Student: The target is a bacterial HicA family toxin from a type II toxin-antitoxin system: MARLKPLPFREIKRRLELKGFVEASQRGSHVKFIRRSLTSIDTVVVPKKTEVPVGTLRSILSQAHIRPEDWDRLE

The starting binder is this antibody Fv: VH: QITLKESGPTLVKPTQTLTLTCTVSGFSLTSYLVNWIRQPPGKALEWLGVIDHSGDSYYNAAFMSRLTITKDNSKNQVVLTMNNMDPVDTATYYCARYKDPLLWLGLDYWGQGTLVTVSS VL: DIQMTQSPSSLSASVGDRVTITCKASQDIDDFLAWYQQKPGKAPKLLIYDADKRQTGVPDRFSGSGYGTDFTFTISSLQPEDIATYFCQQGYRHELTFGQGTKLEIK

In silico complex, binder last:
Amino acid sequence: MARLKPLPFREIKRRLELKGFVEASQRGSHVKFIRRSLTSIDTVVVPKKTEVPVGTLRSILSQAHIRPEDWDRLE
Amino acid sequence: QITLKESGPTLVKPTQTLTLTCTVSGFSLTSYLVNWIRQPPGKALEWLGVIDHSGDSYYNAAFMSRLTITKDNSKNQVVLTMNNMDPVDTATYYCARYKDPLLWLGLDYWGQGTLVTVSS
Amino acid sequence: DIQMTQSPSSLSASVGDRVTITCKASQDIDDFLAWYQQKPGKAPKLLIYDADKRQTGVPDRFSGSGYGTDFTFTISSLQPEDIATYFCQQGYRHELTFGQGTKLEIK
Repeated sequence: MARLKPLPFREIKRRLELKGFVEASQRGSHVKFIRRSLTSIDTVVVPKKTEVPVGTLRSILSQAHIRPEDWDRLE
Repeated sequence: QITLKESGPTLVKPTQTLTLTCTVSGFSLTSYLVNWIRQPPGKALEWLGVIDHSGDSYYNAAFMSRLTITKDNSKNQVVLTMNNMDPVDTATYYCARYKDPLLWLGLDYWGQGTLVTVSS
Repeated sequence: DIQMTQSPSSLSASVGDRVTITCKASQDIDDFLAWYQQKPGKAPKLLIYDADKRQTGVPDRFSGSGYGTDFTFTISSLQPEDIATYFCQQGYRHELTFGQGTKLEIK
């Protein structure tokens, strides 16, 4: 099992997009990403920071339904 | 110059099958989702179904036993077939596309609609 | 199935008035809500998508707000050409559902 590390917004966006998410909107300093099919929708909100802390990143992966091992392979 | 246009019969007898064709221009059916929606006279819009860029169709549960939506990407056509028509199915029928191929974001282009009357 | 309850069902207002129409969803739909204008005998026209974003070419007197279950559509200064029926639509699920509409008249 890989340990999560703080990441910049730009890298989080890149990995989310590789998992099929699309940037949908921004409200203030937070960007919403959406991955939708006709039967389901995943919504993730990411702070636009140069360093997103591990606790926030863990919440992002939970919202996105991305396993940590799958996330680490996107590096 | 994005357009959608519904065509087909305007009068159908009870129990007959309705076939409507939506002809599109200015966008690709391989990229955008197209919906069929109807509006009975003086009533709210009712969603009938959608066909996605891969050709998979999904239907309103209330109508799914009677509906088929297909498409031909090379002909720019989306086809609605509705079996066993009844007078309560009298409505204006529209085809409409989602605004965004990935986000969907509402229905930004609609056909003009075609009134289909179901009567003896 | 997600029900959209729209109010009022009809509304009479004067030119220049601020007009407000509301839509309530039977469950949380995030901001997946659109507003349409429909004139008699015409197809609907998209005005607002994503609850608060104006479609290209739509005048800025039209606006939307809301998140979750409670949504509001506003015309800041009613114009004569705004006589129409207005309705909301949820896009949270592929099974789209529409409000029953608000018929707007000029007094």

Where do they meet?

Tutor: Along the target's strands and at its loop residue L38. Numbering each chain sequentially, heavy-chain L33, V50, D52, Y58 and W104 surround target L38, together with light-chain H94. CDR-H3 leucines cover target V22, A24 and I34, while light-chain aspartates pair with target R27 and K32. All structures and binding changes here are predictions, not measurements.

Student: What's the binding outcome of heavy-chain V50->F?

Tutor: A large predicted reduction. This CDR-H2 valine touches target L38, and the candidate cannot be placed reliably. A phenyl ring probably needs more room than is available.

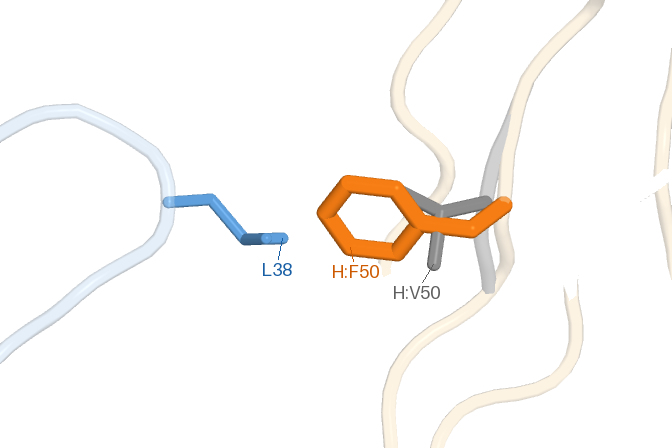
Heavy-chain V50->F overlaid on the template's pose, with the old side chain gray, the new one orange and target L38 blue. Each close-up shows one of several predicted models, with close polar atoms joined by dashes; a bond that most other predictions lack is treated as absent in the text.

Student: With light-chain F32->Y, would the complex be more or less stable?

Tutor: Far less stable, by prediction. The CDR-L1 phenylalanine lies against target I34, R36 and I41. Tyrosine's placement is uncertain, but its hydroxyl might be crowded or buried without a partner.

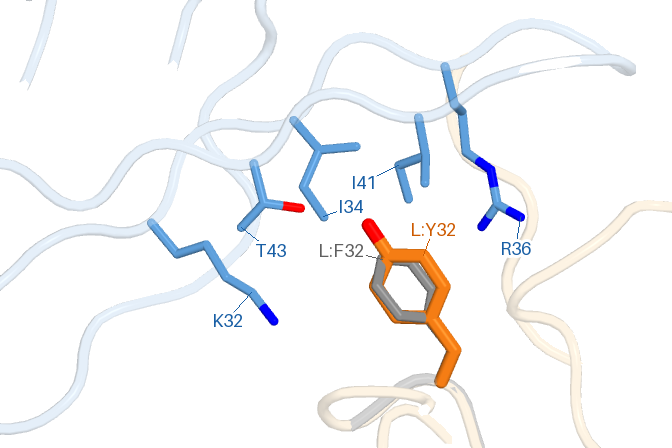
Light-chain F32->Y overlaid on the template's pose, with target K32, I34, R36, I41 and T43.

Student: Is binding impaired by heavy-chain D52->W?

Tutor: Yes, predicted binding is severely impaired. The short CDR-H2 aspartate rests against target L38. No dependable arrangement emerges with tryptophan, which may be too bulky.

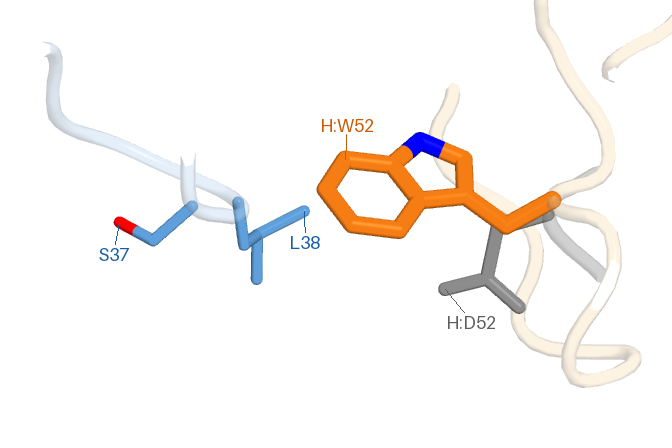
Heavy-chain D52->W with target S37 and L38.

Student: What comes of heavy-chain D52->E?

Tutor: A predicted reduction, milder than with tryptophan, again with uncertain geometry. Glutamate keeps the charge but adds a methylene, suggesting that length matters beside target L38.

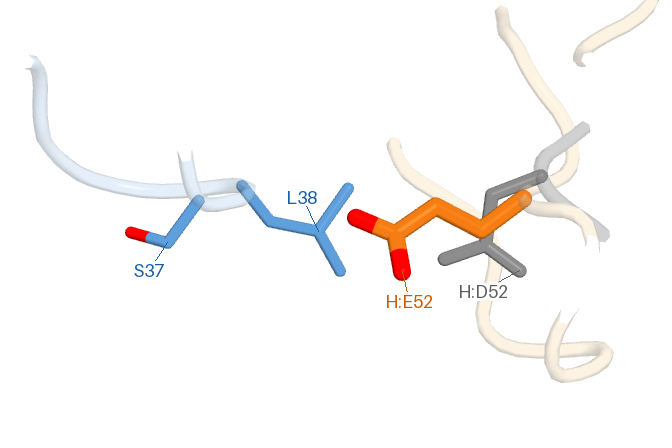
Heavy-chain D52->E with target S37 and L38.

Student: Would heavy-chain V50->M make the complex more or less stable?

Tutor: Much less stable, as modelled, with no trustworthy contacts to inspect. Methionine is hydrophobic and flexible but longer than valine, so this spot beside target L38 seems to need compactness.

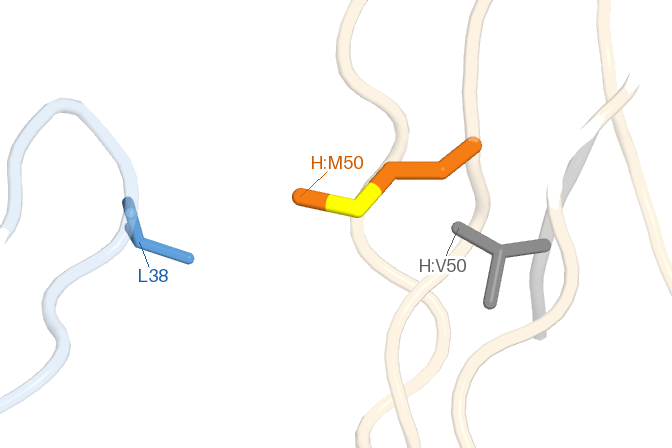
Heavy-chain V50->M with target L38.

Student: Does heavy-chain D52->F impair binding?

Tutor: Yes, greatly, in the prediction. A hydrophobic ring could in principle suit target L38, but the candidate finds no convincing fit. Size may outweigh hydrophobicity here.

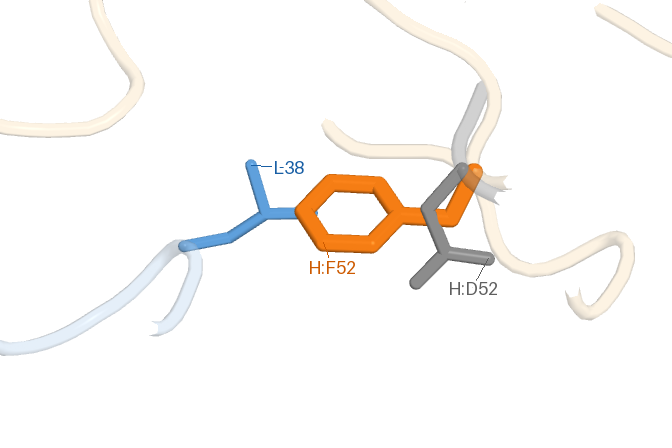
Heavy-chain D52->F overlaid on the template's pose, with target L38.

Student: What's the outcome of heavy-chain W104->E?

Tutor: A large drop in computed binding. This CDR-H3 tryptophan spans target R36, S37 and L38. Glutamate could conceivably pair with the arginine, but no reliable structure supports that. Losing the broad aromatic surface is probably costly.

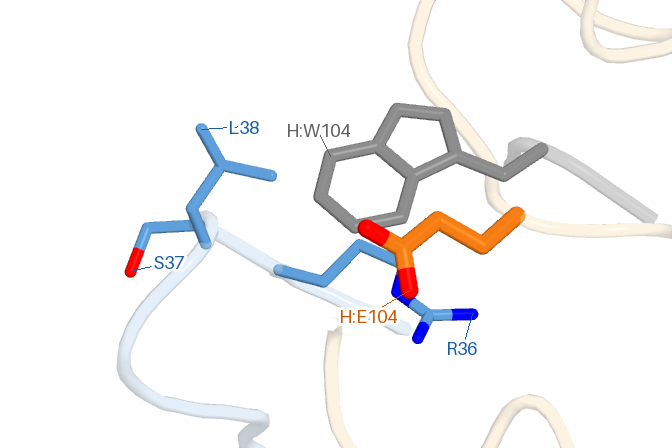
Heavy-chain W104->E overlaid on the template's pose, with target R36, S37 and L38.

Student: Is the complex more or less stable with heavy-chain D52->Y?

Tutor: It is predicted to be far less stable, and its geometry is unresolved. Tyrosine, like every replacement here, is larger than aspartate, consistent with limited space beside target L38. The starting design remains the template.

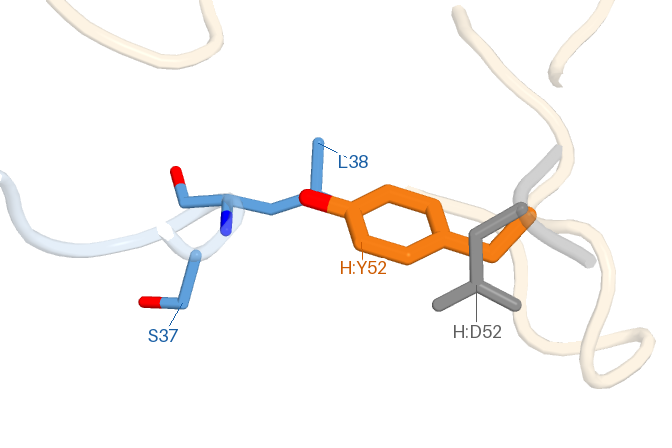
Heavy-chain D52->Y overlaid on the template's pose, with target S37 and L38.

Student: Is binding impaired by heavy-chain S57->T?

Tutor: Not at all; predicted binding is enhanced, and this candidate becomes the template. The CDR-H2 serine has no consistent target contact, whereas threonine grazes target L38, and heavy-chain V50 loses its contact with that leucine. The added methyl may adjust local packing, though so faint a contact explains little.

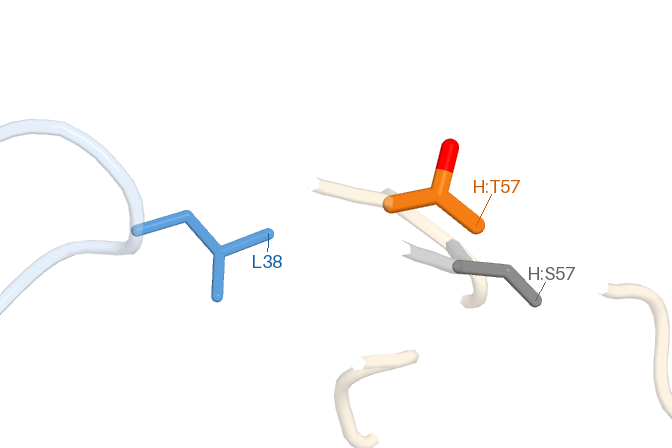
Heavy-chain S57->T with target L38.

Student: What does heavy-chain Y58->L do to binding?

Tutor: It brings a predicted improvement and is carried forward. Both residues touch target L38 from CDR-H2. The smaller, aliphatic leucine may nestle against it more comfortably, though the contacts alone don't establish why.

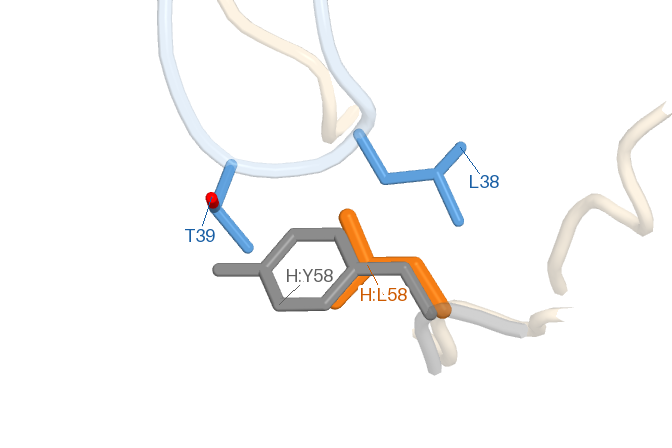
Heavy-chain Y58->L with target L38 and T39.

Student: If light-chain H94->S goes in, is the complex more or less stable?

Tutor: More stable, as computed, so the mutation joins the template. This CDR-L3 histidine hydrogen-bonds to the backbone of target L38 and touches target L38 and T39. Serine gives up T39 but keeps both L38 interactions, perhaps making the same bond with less crowding.

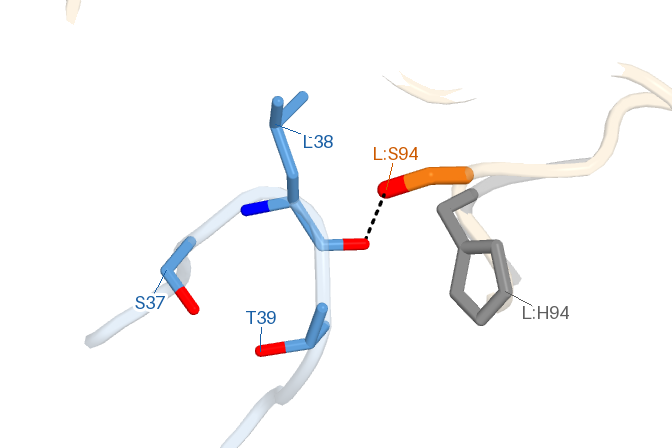
Light-chain H94->S with target S37, L38 and T39.

Student: Does light-chain D30->Y impair binding?

Tutor: Yes, predicted binding is impaired, so aspartate stays. It forms a salt bridge from CDR-L1 to target K32, while neutral tyrosine makes no lasting contact. The lost charge pair is the likely cost.

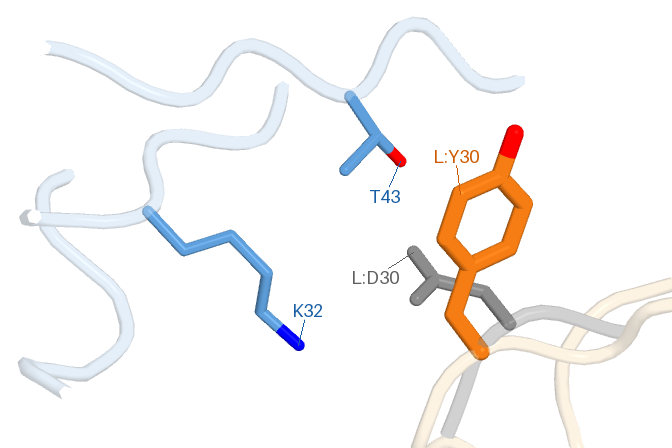
Light-chain D30->Y with target K32 and T43.

Student: What's the outcome of the reversal, heavy-chain T57->S?

Tutor: No meaningful predicted shift, and the template keeps threonine. Either residue only brushes target L38. With heavy-chain L58 and light-chain S94 present, threonine's earlier advantage is no longer evident, so its value may depend on its neighbors.

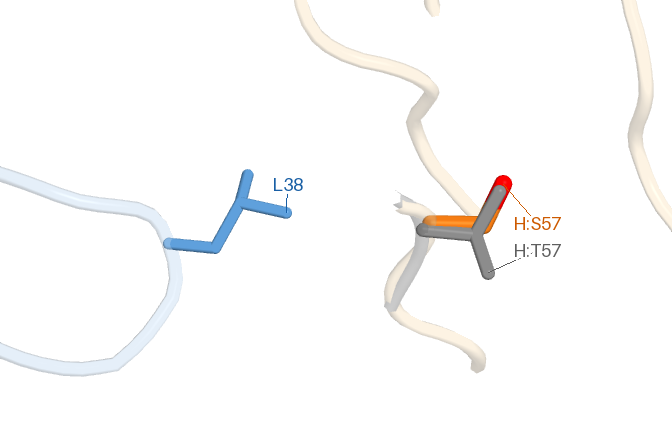
Heavy-chain T57->S with target L38.

Student: Would heavy-chain W104->F leave the complex more or less stable?

Tutor: About equally stable in the prediction, so tryptophan stays. Phenylalanine keeps the contact with target R36 but loses S37 and L38, while heavy-chain V50 regains target L38, possibly compensating. Set beside the glutamate result, this suggests that an aromatic face against target R36 is what matters.

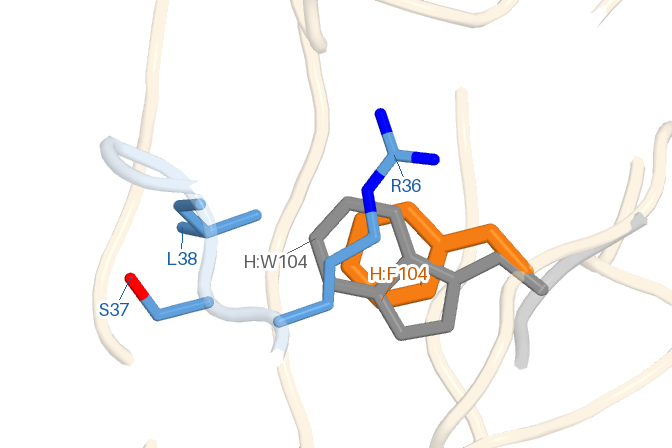
Heavy-chain W104->F with target R36, S37 and L38.

Student: Is binding impaired by heavy-chain Y98->A?

Tutor: Yes, modelled binding weakens, and the template is unchanged. Neither residue consistently touches the target, and heavy-chain L103 even gains a backbone hydrogen bond to target R36, so contacts don't explain the loss. The tyrosine may support the shape of CDR-H3.

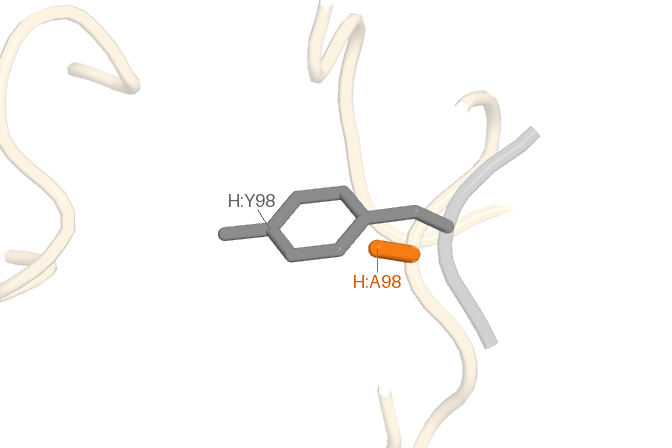
Heavy-chain Y98->A, with no target residue near enough to draw.

Student: Which candidate is best overall?

Tutor: The one with heavy-chain S57->T/Y58->L and light-chain H94->S. Its predicted binding ranks far above the starting design's, with moderate confidence in the interface. Its sequence is: VH: QITLKESGPTLVKPTQTLTLTCTVSGFSLTSYLVNWIRQPPGKALEWLGVIDHSGDTLYNAAFMSRLTITKDNSKNQVVLTMNNMDPVDTATYYCARYKDPLLWLGLDYWGQGTLVTVSS VL: DIQMTQSPSSLSASVGDRVTITCKASQDIDDFLAWYQQKPGKAPKLLIYDADKRQTGVPDRFSGSGYGTDFTFTISSLQPEDIATYFCQQGYRSELTFGQGTKLEIK

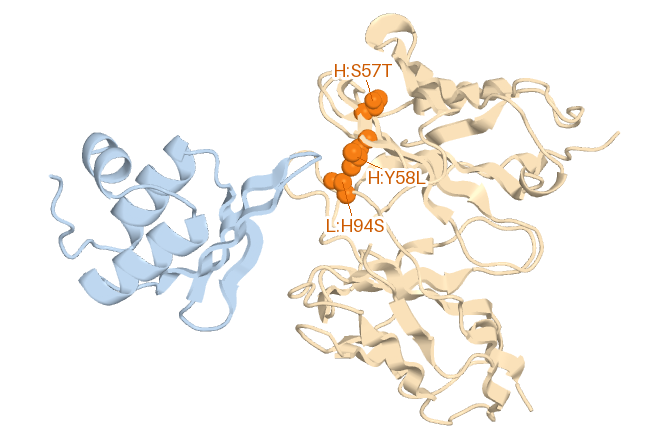
The whole final complex, with the target pale blue, the binder pale orange and side chains that differ from the start as orange spheres.

Student: So what does this target want from a binder?

Tutor: The predictions favor modestly sized side chains around target L38: valine at heavy-chain 50, aspartate at 52, leucine at 58, and serine at light-chain 94 to hydrogen-bond with the backbone. In that setting, heavy-chain 57 can be serine or threonine.

Along the strands, they favor tryptophan or phenylalanine at heavy-chain 104 against target R36, phenylalanine at light-chain 32 against target I34, I41 and T43, and aspartate at light-chain 30 opposite target K32.

Other contacts in the favored design are untested by mutation. Heavy-chain L102 and L103 cover the target's V22, A24 and I34 patch, light-chain G91 and Y92 make backbone hydrogen bonds to target R36, and light-chain D31 and D52 pair with target K32 and R27, respectively.

The predictions argue against enlarging heavy-chain V50 or D52, adding a hydroxyl to light-chain F32, putting glutamate at heavy-chain 104, trading light-chain D30's charge for a ring, or trimming heavy-chain Y98 to alanine.